Target, the sulfurtransferase complex subunit TusD from Buchnera aphidicola: MKYMLVITGPIYGNQNAITGLLFARNLFSSGNNISSIFFYCNGVTNANINYSPDYNEFNLLQAWIDLHKKFRVKLKICTSAALRRGVISNKKKNMNQISIHFQFIGLIEIVQEMKNCDRIIQF

Starting binder, a 115-residue nanobody (VHH): QVQLVESGGGLVQAGGSLRLSCAASGFTDDNRIVYWYRQAPGKEREWVAAINILLERTEYADSVKGRFTISRDNAKNTVYLQMNSLKPEDTAVYYCYVIYWDTYWGQGTQVTVSA

Predicted starting complex, target first:
């Protein structure tokens, strides 16, 4: 089956995004495919390279990147949600806060991709 | 329509250099990420280097840091991989992989490093 995961949970503050990562790992281990992992709402904070987990905390950003490098699953960040939350800026290139492995995308474009997926699951 | 053409592979002695090119057409903006992957016989494809065209930032696998450099031309249509201090372990088919609206693989170019 071909999935899209929508991550609305932040990199820090609750377990929703980590649950999404674990689900993604299970999908790949079960022979399923993930078209994209779409980071929306507070989920856009997952792409921020300036987040510094405590030494005993799970490094969720690196885990997303590792998943991407291994399975080539696309990591897509909502442009408008990132702007609204101050993760990026229109005028100033504060985009150096974002991991290079995330691609910006708009809602029209992601909806077109959703049409090609069998399942869409939000975390 | 997006088209990708890799070139620059070949046979080289250990310690030598090669420059790979990924020439691309059909992109209308800079919102893309270009990867070099490689695949040795009997192994899975592995990530080597990346450039995010929009962010103008690069990253390298630990095995190639300090030896390989990814770059692009001024028109941003061609991405290069400069490979220096080549080792026999670098022998593989090298693939250009582009994430844009969709994803695109090049056909691959063979790099062979003799001892």
């Amino acid at each position: 089956m071909k999935y899209m995961l929508v991550i609305t949970g932040p990199i820090y503050g609750n377990q929703n995004a980590i649950t999404g990562l674990l689900f993604a790992r299970n999908l790949f281990s079960s022979g399923n495919n993930i078209s994209s992992i779409f980071f929306y709402c507070n989920g856009v904070t997952n792409a921020n390279i300036n987040y510094s987990p405590d030494y005993n905390e799970f490094n969720l950003l690196q885990a997303w990147i590792d998943l991407h490098k291994k399975f080539r699953v696309k990591l897509k960040i909502c442009t408008s949600a990132a702007l609204r939350r101050g993760v990026i800026s229109n005028k100033k290139k504060n985009m150096n806060q974002i991991s290079i492995h995330f691609q910006f995308i708009g809602l029209i474009e992601i909806v077109q991709e959703m049409k090609n997926c069998d399942r869409i699951i939000q975390f | 329509q997006v088209q990708l053409v890799e070139s620059g592979g070949g046979l080289v002695q250990a310690g030598g250099s090669l420059r790979l090119s990924c020439a691309a057409s059909g992109f209308t903006d800079d919102n893309r990420i270009v990867y070099w992957y490689r695949q040795a016989p009997g192994k899975e494809r592995e990530w080597v280097a990346a450039i995010n065209i929009l962010l103008e930032r690069t990253e390298y696998a630990d095995s190639v840091k300090g030896r390989f450099t990814i770059s692009r031309d001024n028109a941003k249509n061609t991405v290069y991989l400069q490979m220096n201090s080549l080792k026999p372990e670098d022998t593989a088919v090298y693939y250009c992989y582009v994430i844009y609206w969709d994803t695109y693989w090049g056909q691959g170019t063979q790099v062979t490093v003799s001892a």

The site on the target spans helix residues His68, Lys69 and Glu109, strand residues Lys74, Lys76, Gln103 and Phe104, and loop residues that include Arg72, Ser89, Lys91 and Ile98 to Phe102. Numbering is sequential along each chain and follows no antibody scheme. All structures and binding outcomes here come from computation, not experiment. Each trial makes substitutions in the current lead, which is initially the starting binder.

## Trial 1

Leu54→Phe replaces a CDR2 residue that rests on target Phe104, and Tyr100→Asp a CDR3 residue whose backbone hydrogen-bonds to target Gln103. With both installed, the binder is predicted to be inferior, and neither is kept. Both contacts survive and Phe54 adds target Lys93, but binder Glu59 loses its salt bridge to target Lys69. That indirect loss, or removal of the Tyr100 ring, may be responsible.

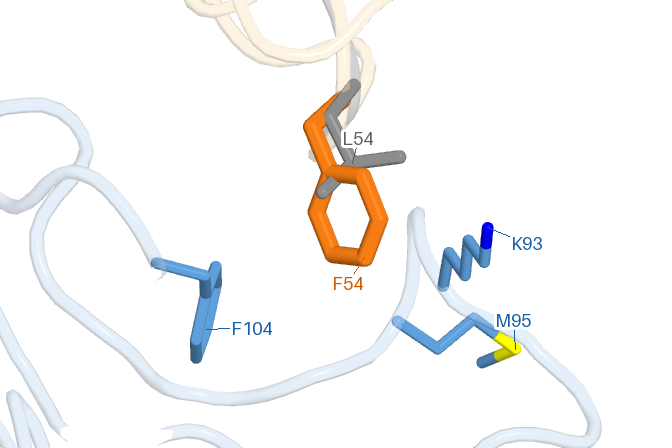
Leu54→Phe near target Lys93, Met95 and Phe104, with the old side chain gray, the new one orange and target residues blue. The close-ups each come from a single predicted structure, whose polar contacts are dashed; the text follows the consensus of the predictions, so the two can differ.

## Trial 2

Leu55→Ile and Arg57→Tyr both lie in CDR2. Leu55 touches target Met95, while Arg57 lies against Asn96 and Ile100 and hydrogen-bonds to the Ile98 backbone. Under this pair, predicted affinity hardly moves, and the current lead stands. Ile55 shifts to target Ser89 and Ile100, and Tyr57 meets Lys91 and Asn96 and hydrogen-bonds to Asn94. The new contacts may roughly offset the old.

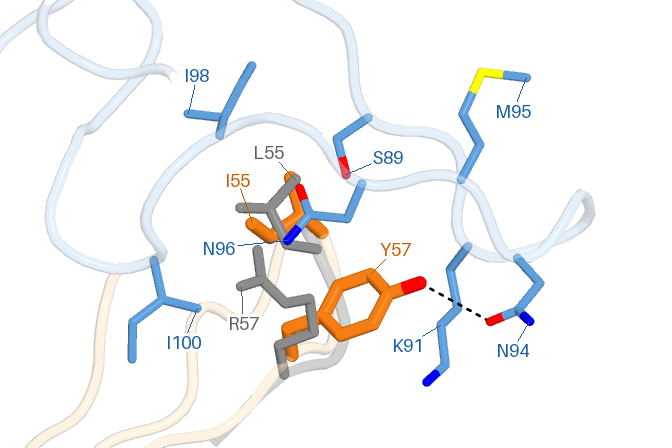
Arg57→Tyr and Leu55→Ile beside target Ser89, Asn94, Asn96 and Ile100.

## Trial 3

Glu59→Asn alters a CDR2 residue that forms a salt bridge with target Lys69, hydrogen-bonds to His101 and packs against Ile100 and His101. Tyr97→Asp, in CDR3, removes a ring lying on target Arg72. In predicted binding, the variant is impaired, and it is dropped. Asp97 pairs with Arg72, but Asn59 retains only Ile100, and binder Arg45 sits close to the like-charged Arg72. Losing Glu59's charge and hydrogen bond plausibly outweighs the new pair.

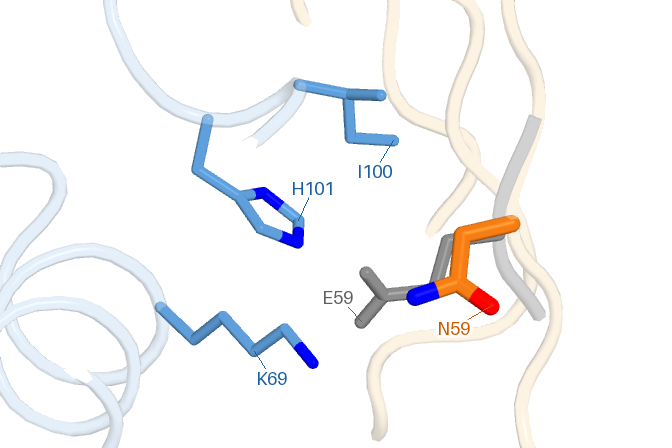
Glu59→Asn with target Lys69, Ile100 and His101.

## Trial 4

Asn31→Ser changes a CDR1 residue hydrogen-bonded to target Gln103 and the Phe104 backbone, and Trp101→His a CDR3 residue touching target Glu109. The pair likely makes a looser binder than the current lead and is not kept. The new histidine retains Glu109 and gains a backbone hydrogen bond to target Lys74, but Ser31 loses the Phe104 bond, perhaps because serine is too short.

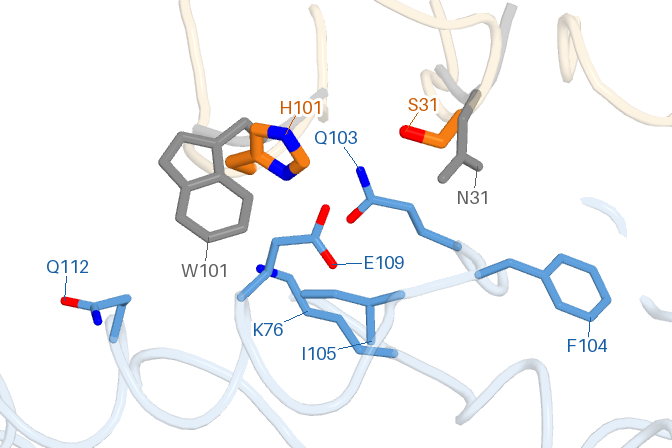
Trp101→His and Asn31→Ser near target Gln103, Phe104 and Glu109.

## Trial 5

Consider Leu55→Phe, at the CDR2 contact with target Met95, and Ile99→Val, at a CDR3 contact with target Lys74. Together they are predicted to improve binding, and both enter the current lead. Phe55 settles against target Ser89, Ile98, Ile100 and Phe104, a largely nonpolar patch suited to a ring. Val99 keeps Lys74 and adds a backbone hydrogen bond to Gln103, while binder Glu56 gains a salt bridge to target Lys91. Either substitution could account for the gain.

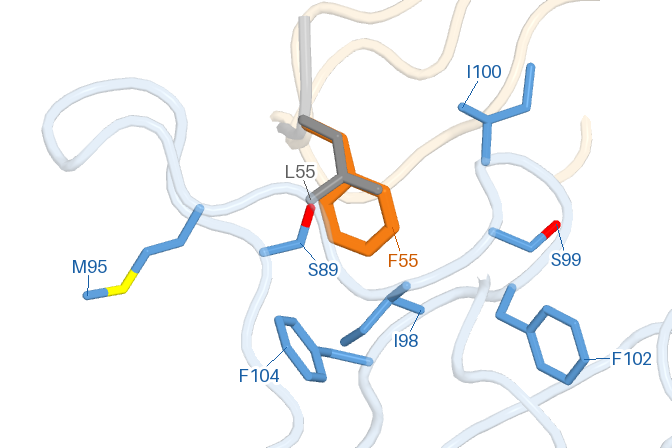
Leu55→Phe among target Ser89, Met95, Ile98, Ile100 and Phe104.

## Trial 6

Tyr35→Asn removes a CDR1 ring that packs and hydrogen-bonds with target His68 and His101. Trp101→Phe shrinks a residue that touches target Ile105 and Glu109 and bonds through its backbone to Lys74. The modelled result: likely a better binder, which becomes the current lead. Asn35 only grazes His68, and Phe101 keeps Lys74 and Glu109. Binder Trp47 now meets target His101, and the Tyr100 backbone bonds to target Lys76. Smaller side chains may let the binder seat more closely.

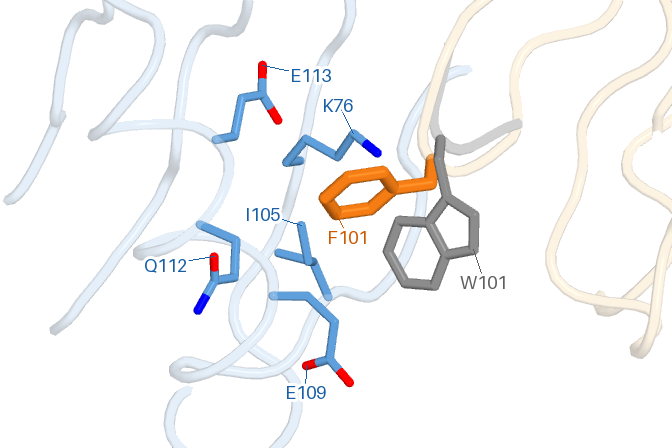
Trp101→Phe near target Lys76, Ile105 and Glu109.

## Trial 7

Ala50→Gly and Arg57→Ile alter CDR2. Ala50 only brushes target Ile100 and His101, whereas Arg57 hydrogen-bonds to Ser89 and the Ile98 backbone and lies along Asn96 and Ile100. With these installed, the binder is predicted to be far inferior, and both are discarded. Ile57 preserves the packing, but its side chain cannot hydrogen-bond. That is a plausible cause, though glycine may also loosen the binder.

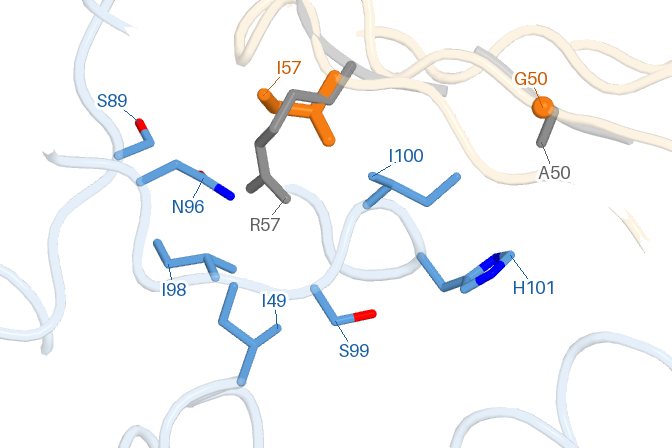
Arg57→Ile and Ala50→Gly with target Ser89, Asn96, Ile98, Ile100 and His101.

## Trial 8

Tyr100→Asp and Asp102→Gly alter CDR3, where the Tyr100 backbone bonds to target Lys76 and Gln103 and Asp102 grazes Lys74. Under these substitutions, predicted affinity moves downward, so the current lead stays. Asp100 loses both bonds, Gly102 makes no lasting contact, and binder Thr103 leaves target Lys74. Removing a ring and adding a flexible glycine may unsettle the loop.

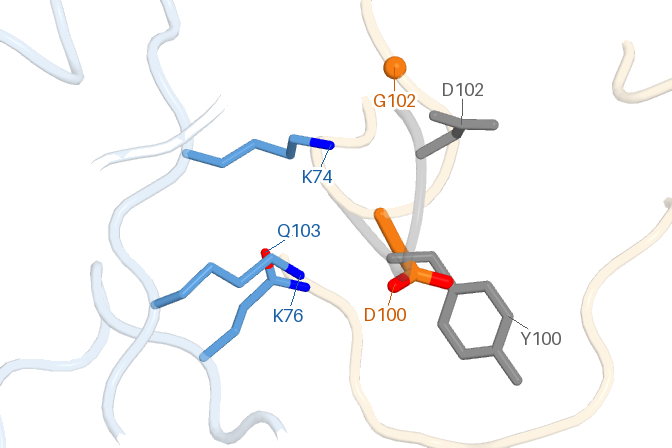
Tyr100→Asp and Asp102→Gly opposite target Lys74, Lys76 and Gln103.

## Trial 9

Arg57→Trp replaces the CDR2 side chain bonded to target Ser89 and Ile98, and Tyr100→Gln the CDR3 residue bonded to target Lys76 and Gln103. Predicted binding is severely impaired, and the variant is dropped. No reliable bound arrangement emerges, so contacts cannot explain the result. Tryptophan may fit poorly where arginine or tyrosine can, or CDR3 may need its ring.

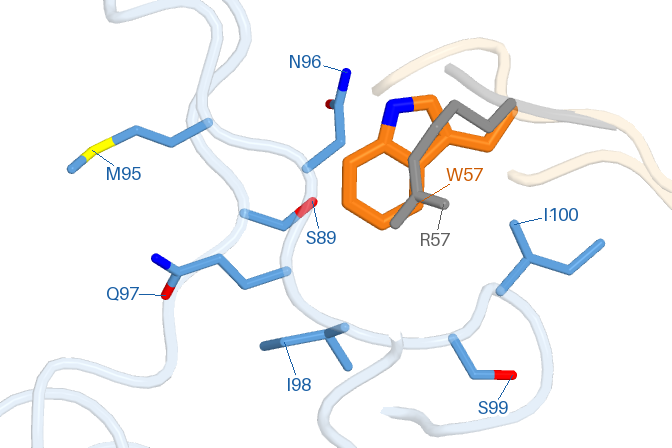
Arg57→Trp, overlaid on the current lead's pose, near target Ser89, Asn96, Ile98 and Ile100.

## Trial 10

Asn52→Tyr replaces a CDR2 residue that hydrogen-bonds to the backbone of target Ile100 and Phe102. Tyr97→Asn replaces one that lies on target Arg72 and bonds to its backbone. The pair likely makes a much looser binder and is not kept. Its placement on the target is uncertain. One possibility is that tyrosine is too large to reproduce the close backbone bonds of Asn52.

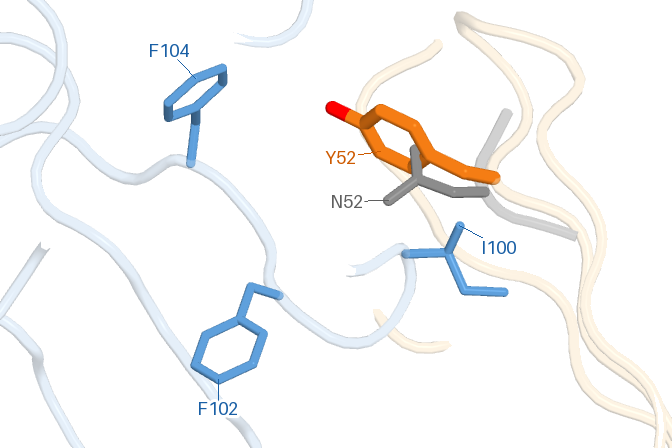
Asn52→Tyr, overlaid on the current lead's pose, with target Ile100, Phe102 and Phe104.

## Trial 11

Consider Thr58→Trp, at a CDR2 position in marginal contact with target Ile100, and Tyr97→Asp, at the CDR3 contact with target Arg72. The pair is predicted to improve binding and joins the current lead. Trp58 remains marginal, while Asp97 forms a salt bridge with Arg72 and binder Asp102 gains one with target Lys74. Charge pairing is the likelier explanation, although Trp58 may contribute. Unlike in trial 3, Asp97 here accompanies an intact Glu59.

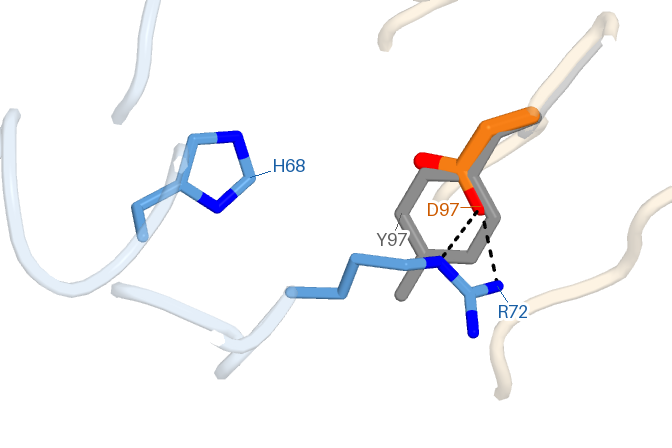
Tyr97→Asp with target His68 and Arg72.

## Trial 12

Asn52→Tyr again replaces the partner of the target Ile100 and Phe102 backbone. Phe101→Met alters a residue that touches target Glu109 and bonds through its backbone to Lys74 and Lys76. The modelled result: likely a much poorer binder, which is discarded. Tyr52 rests on target Ile100 and His101 without hydrogen bonds, and binder Phe55 loses target Ser89 and Ile98, suggesting that CDR2 is displaced. Met101 keeps its backbone bonds but loses Glu109.

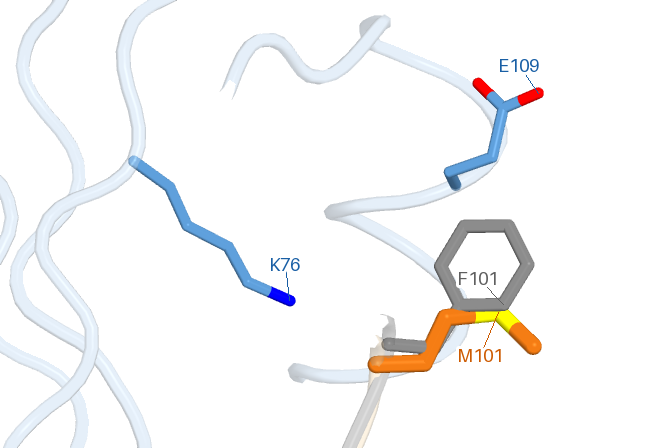
Phe101→Met with target Lys76 and Glu109.

## Trial 13

Arg32→Tyr changes a CDR1 residue that skims target Gln103, and Phe55→Ile removes the ring against target Ser89, Ile98 and Phe104. With both installed, the binder is predicted to be equivalent, and the current lead stands. Tyr32 stays peripheral, and Ile55 touches target Ser89 and Ile100. A branched nonpolar side chain appears adequate here, even though binder Arg57 loses its bond to target Ile98.

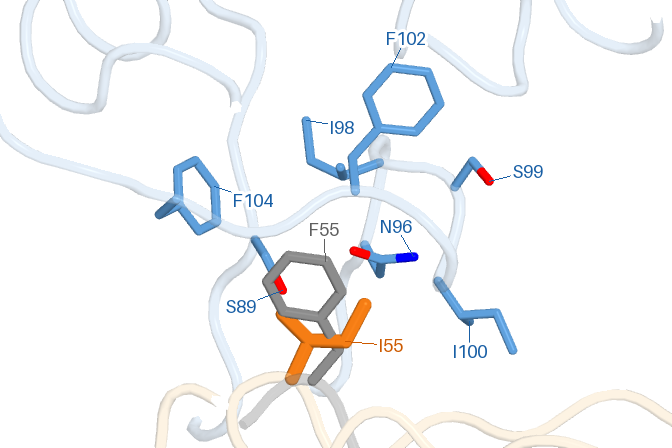
Phe55→Ile among target Ser89, Ile98, Ile100 and Phe104.

## Trial 14

Phe55→Ile removes the same ring, now with Thr103→Ser at a CDR3 contact with target Lys74. Under this pair, predicted affinity is essentially level, and neither is adopted. Ile55 retains only target Ser89, Ser103 makes slight contact with Arg72 and Lys74, and binder Arg57 trades target Ile98 for Asn94. The thinner contacts do not explain the level result, but isoleucine again seems tolerated.

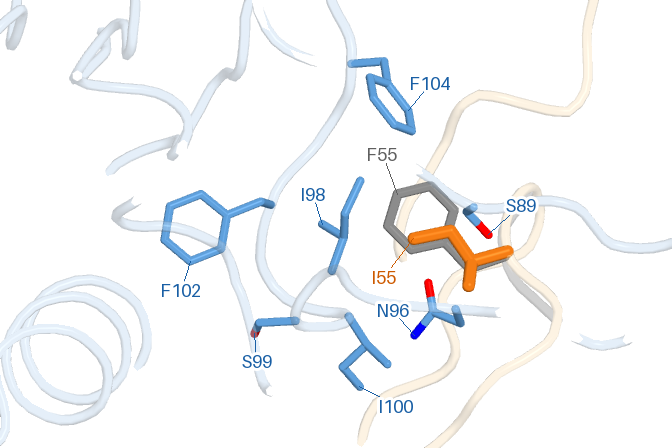
Phe55→Ile near target Ser89, Asn96, Ile98 and Phe104.

## Trial 15

Ile33→Gly removes a CDR1 side chain packed against target His101 and Gln103, and Asn52→Ser shortens the partner of the target Ile100 and Phe102 backbone. In predicted binding, the variant is greatly impaired, and it is dropped. Gly33 scarcely reaches Gln103, and Ser52 touches Ile100 without hydrogen-bonding. Binder Asn31 also loses its bonds to target Gln103 and Phe104, so the grip on this whole segment appears to slacken.

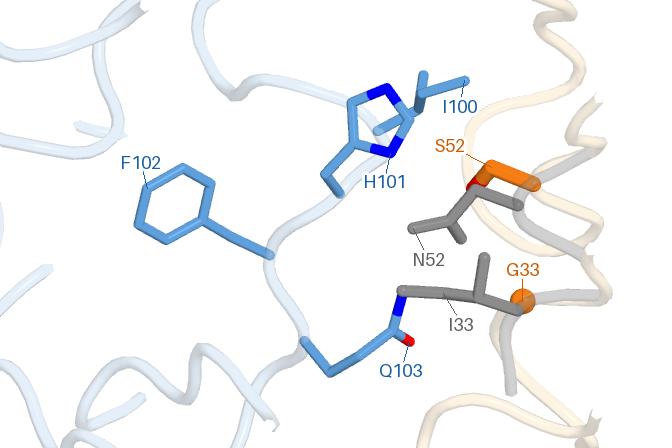
Asn52→Ser and Ile33→Gly along target Ile100 to Gln103.

## Trial 16

Arg32→Trp alters the glancing CDR1 contact with target Gln103, and Tyr100→Phe the residue whose backbone bonds to that same glutamine. The pair likely makes the binder neither tighter nor looser, and the current lead stays. Trp32 remains peripheral, while the Phe100 backbone bonds to target Lys76 and Gln103. The hydroxyl seems dispensable, and the ring may help shape CDR3.

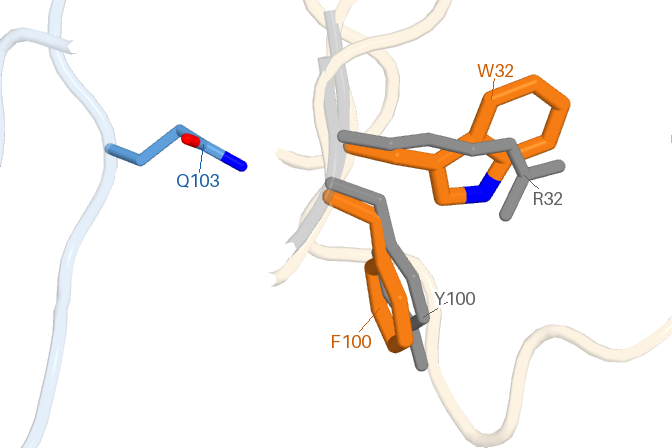
Tyr100→Phe and Arg32→Trp with target Gln103.

## Trial 17

Consider Ile33→Tyr, at the contact with target His101 and Gln103, and Tyr100→Ser, at the backbone bond to Gln103. Together they are predicted to worsen binding and are not kept. Tyr33 gains hydrogen bonds to target His68 and His101, but the Ser100 backbone bonds to Lys76 instead of Gln103, and binder Thr103 leaves target Lys74. Losing the CDR3 ring may outweigh the added bonds, or Tyr33 may be too bulky.

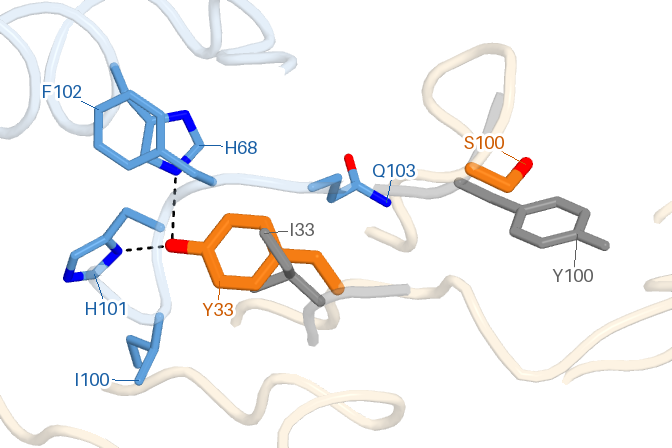
Ile33→Tyr and Tyr100→Ser near target His68, His101 and Gln103.

## Trial 18

Phe55→Trp enlarges the ring against target Ser89, Ile98 and Phe104, and Glu59→Pro removes the partner of target Lys69 and His101. The modelled result: likely a far poorer binder, which is discarded. No dependable pose is found, leaving the cause uncertain. Proline lacks the charge and may distort the backbone, while tryptophan may overfill the patch.

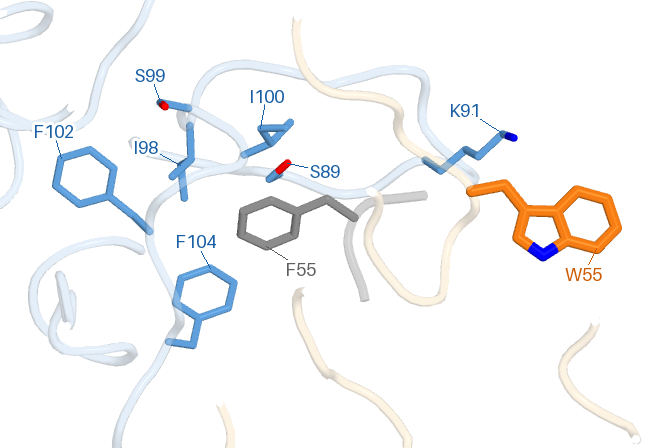
Phe55→Trp, overlaid on the current lead's pose, near target Ser89, Ile98, Ile100 and Phe104.

## Final design and target preferences

The best design is the lead from trial 11, carrying Tyr35→Asn, Leu55→Phe, Thr58→Trp, Tyr97→Asp, Ile99→Val and Trp101→Phe. It is predicted to bind far better than the starting binder, with a confidently modelled interface.

Final sequence: QVQLVESGGGLVQAGGSLRLSCAASGFTDDNRIVNWYRQAPGKEREWVAAINILFERWEYADSVKGRFTISRDNAKNTVYLQMNSLKPEDTAVYYCDVVYFDTYWGQGTQVTVSA

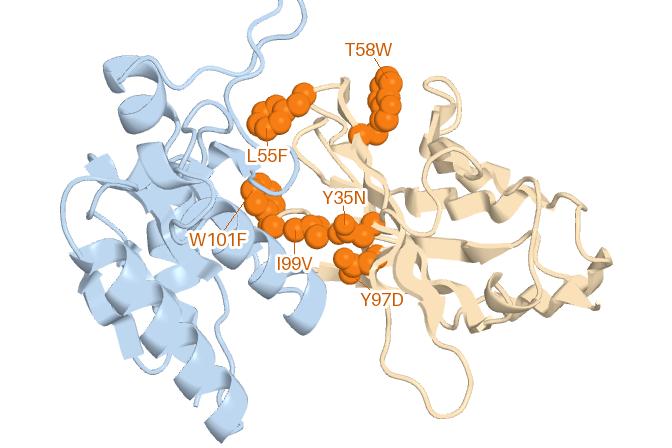
The final complex, with the target pale blue, the binder pale orange and side chains that differ from the start shown as orange spheres.

Because substitutions come in pairs, preferences at single positions are inferences. The predictions favor a binder that holds the target's Ile100 to Phe104 segment, with asparagines at binder positions 31 and 52 bonding to its backbone and Ile33 packed alongside. They also favor acidic partners for the target's basic residues: Glu59 for Lys69, Asp97 for Arg72, Glu56 for Lys91 and Asp102 for Lys74.

Elsewhere on the binder, they favor a medium-sized nonpolar residue, phenylalanine or isoleucine, at 55, and a side chain able to hydrogen-bond, arginine or tyrosine, at 57. In CDR3, they favor valine at 99, an aromatic ring at 100 and phenylalanine at 101, with the backbone bonded to target Lys74, Lys76 and Gln103. Position 32 tolerates large rings, and position 35 does not need one.

The changes to avoid, all seen in variants predicted to bind worse, are replacing Asn52 or Ile33, removing the charge at 59, putting isoleucine or tryptophan at 57, and exchanging the ring at 100 for a smaller polar side chain.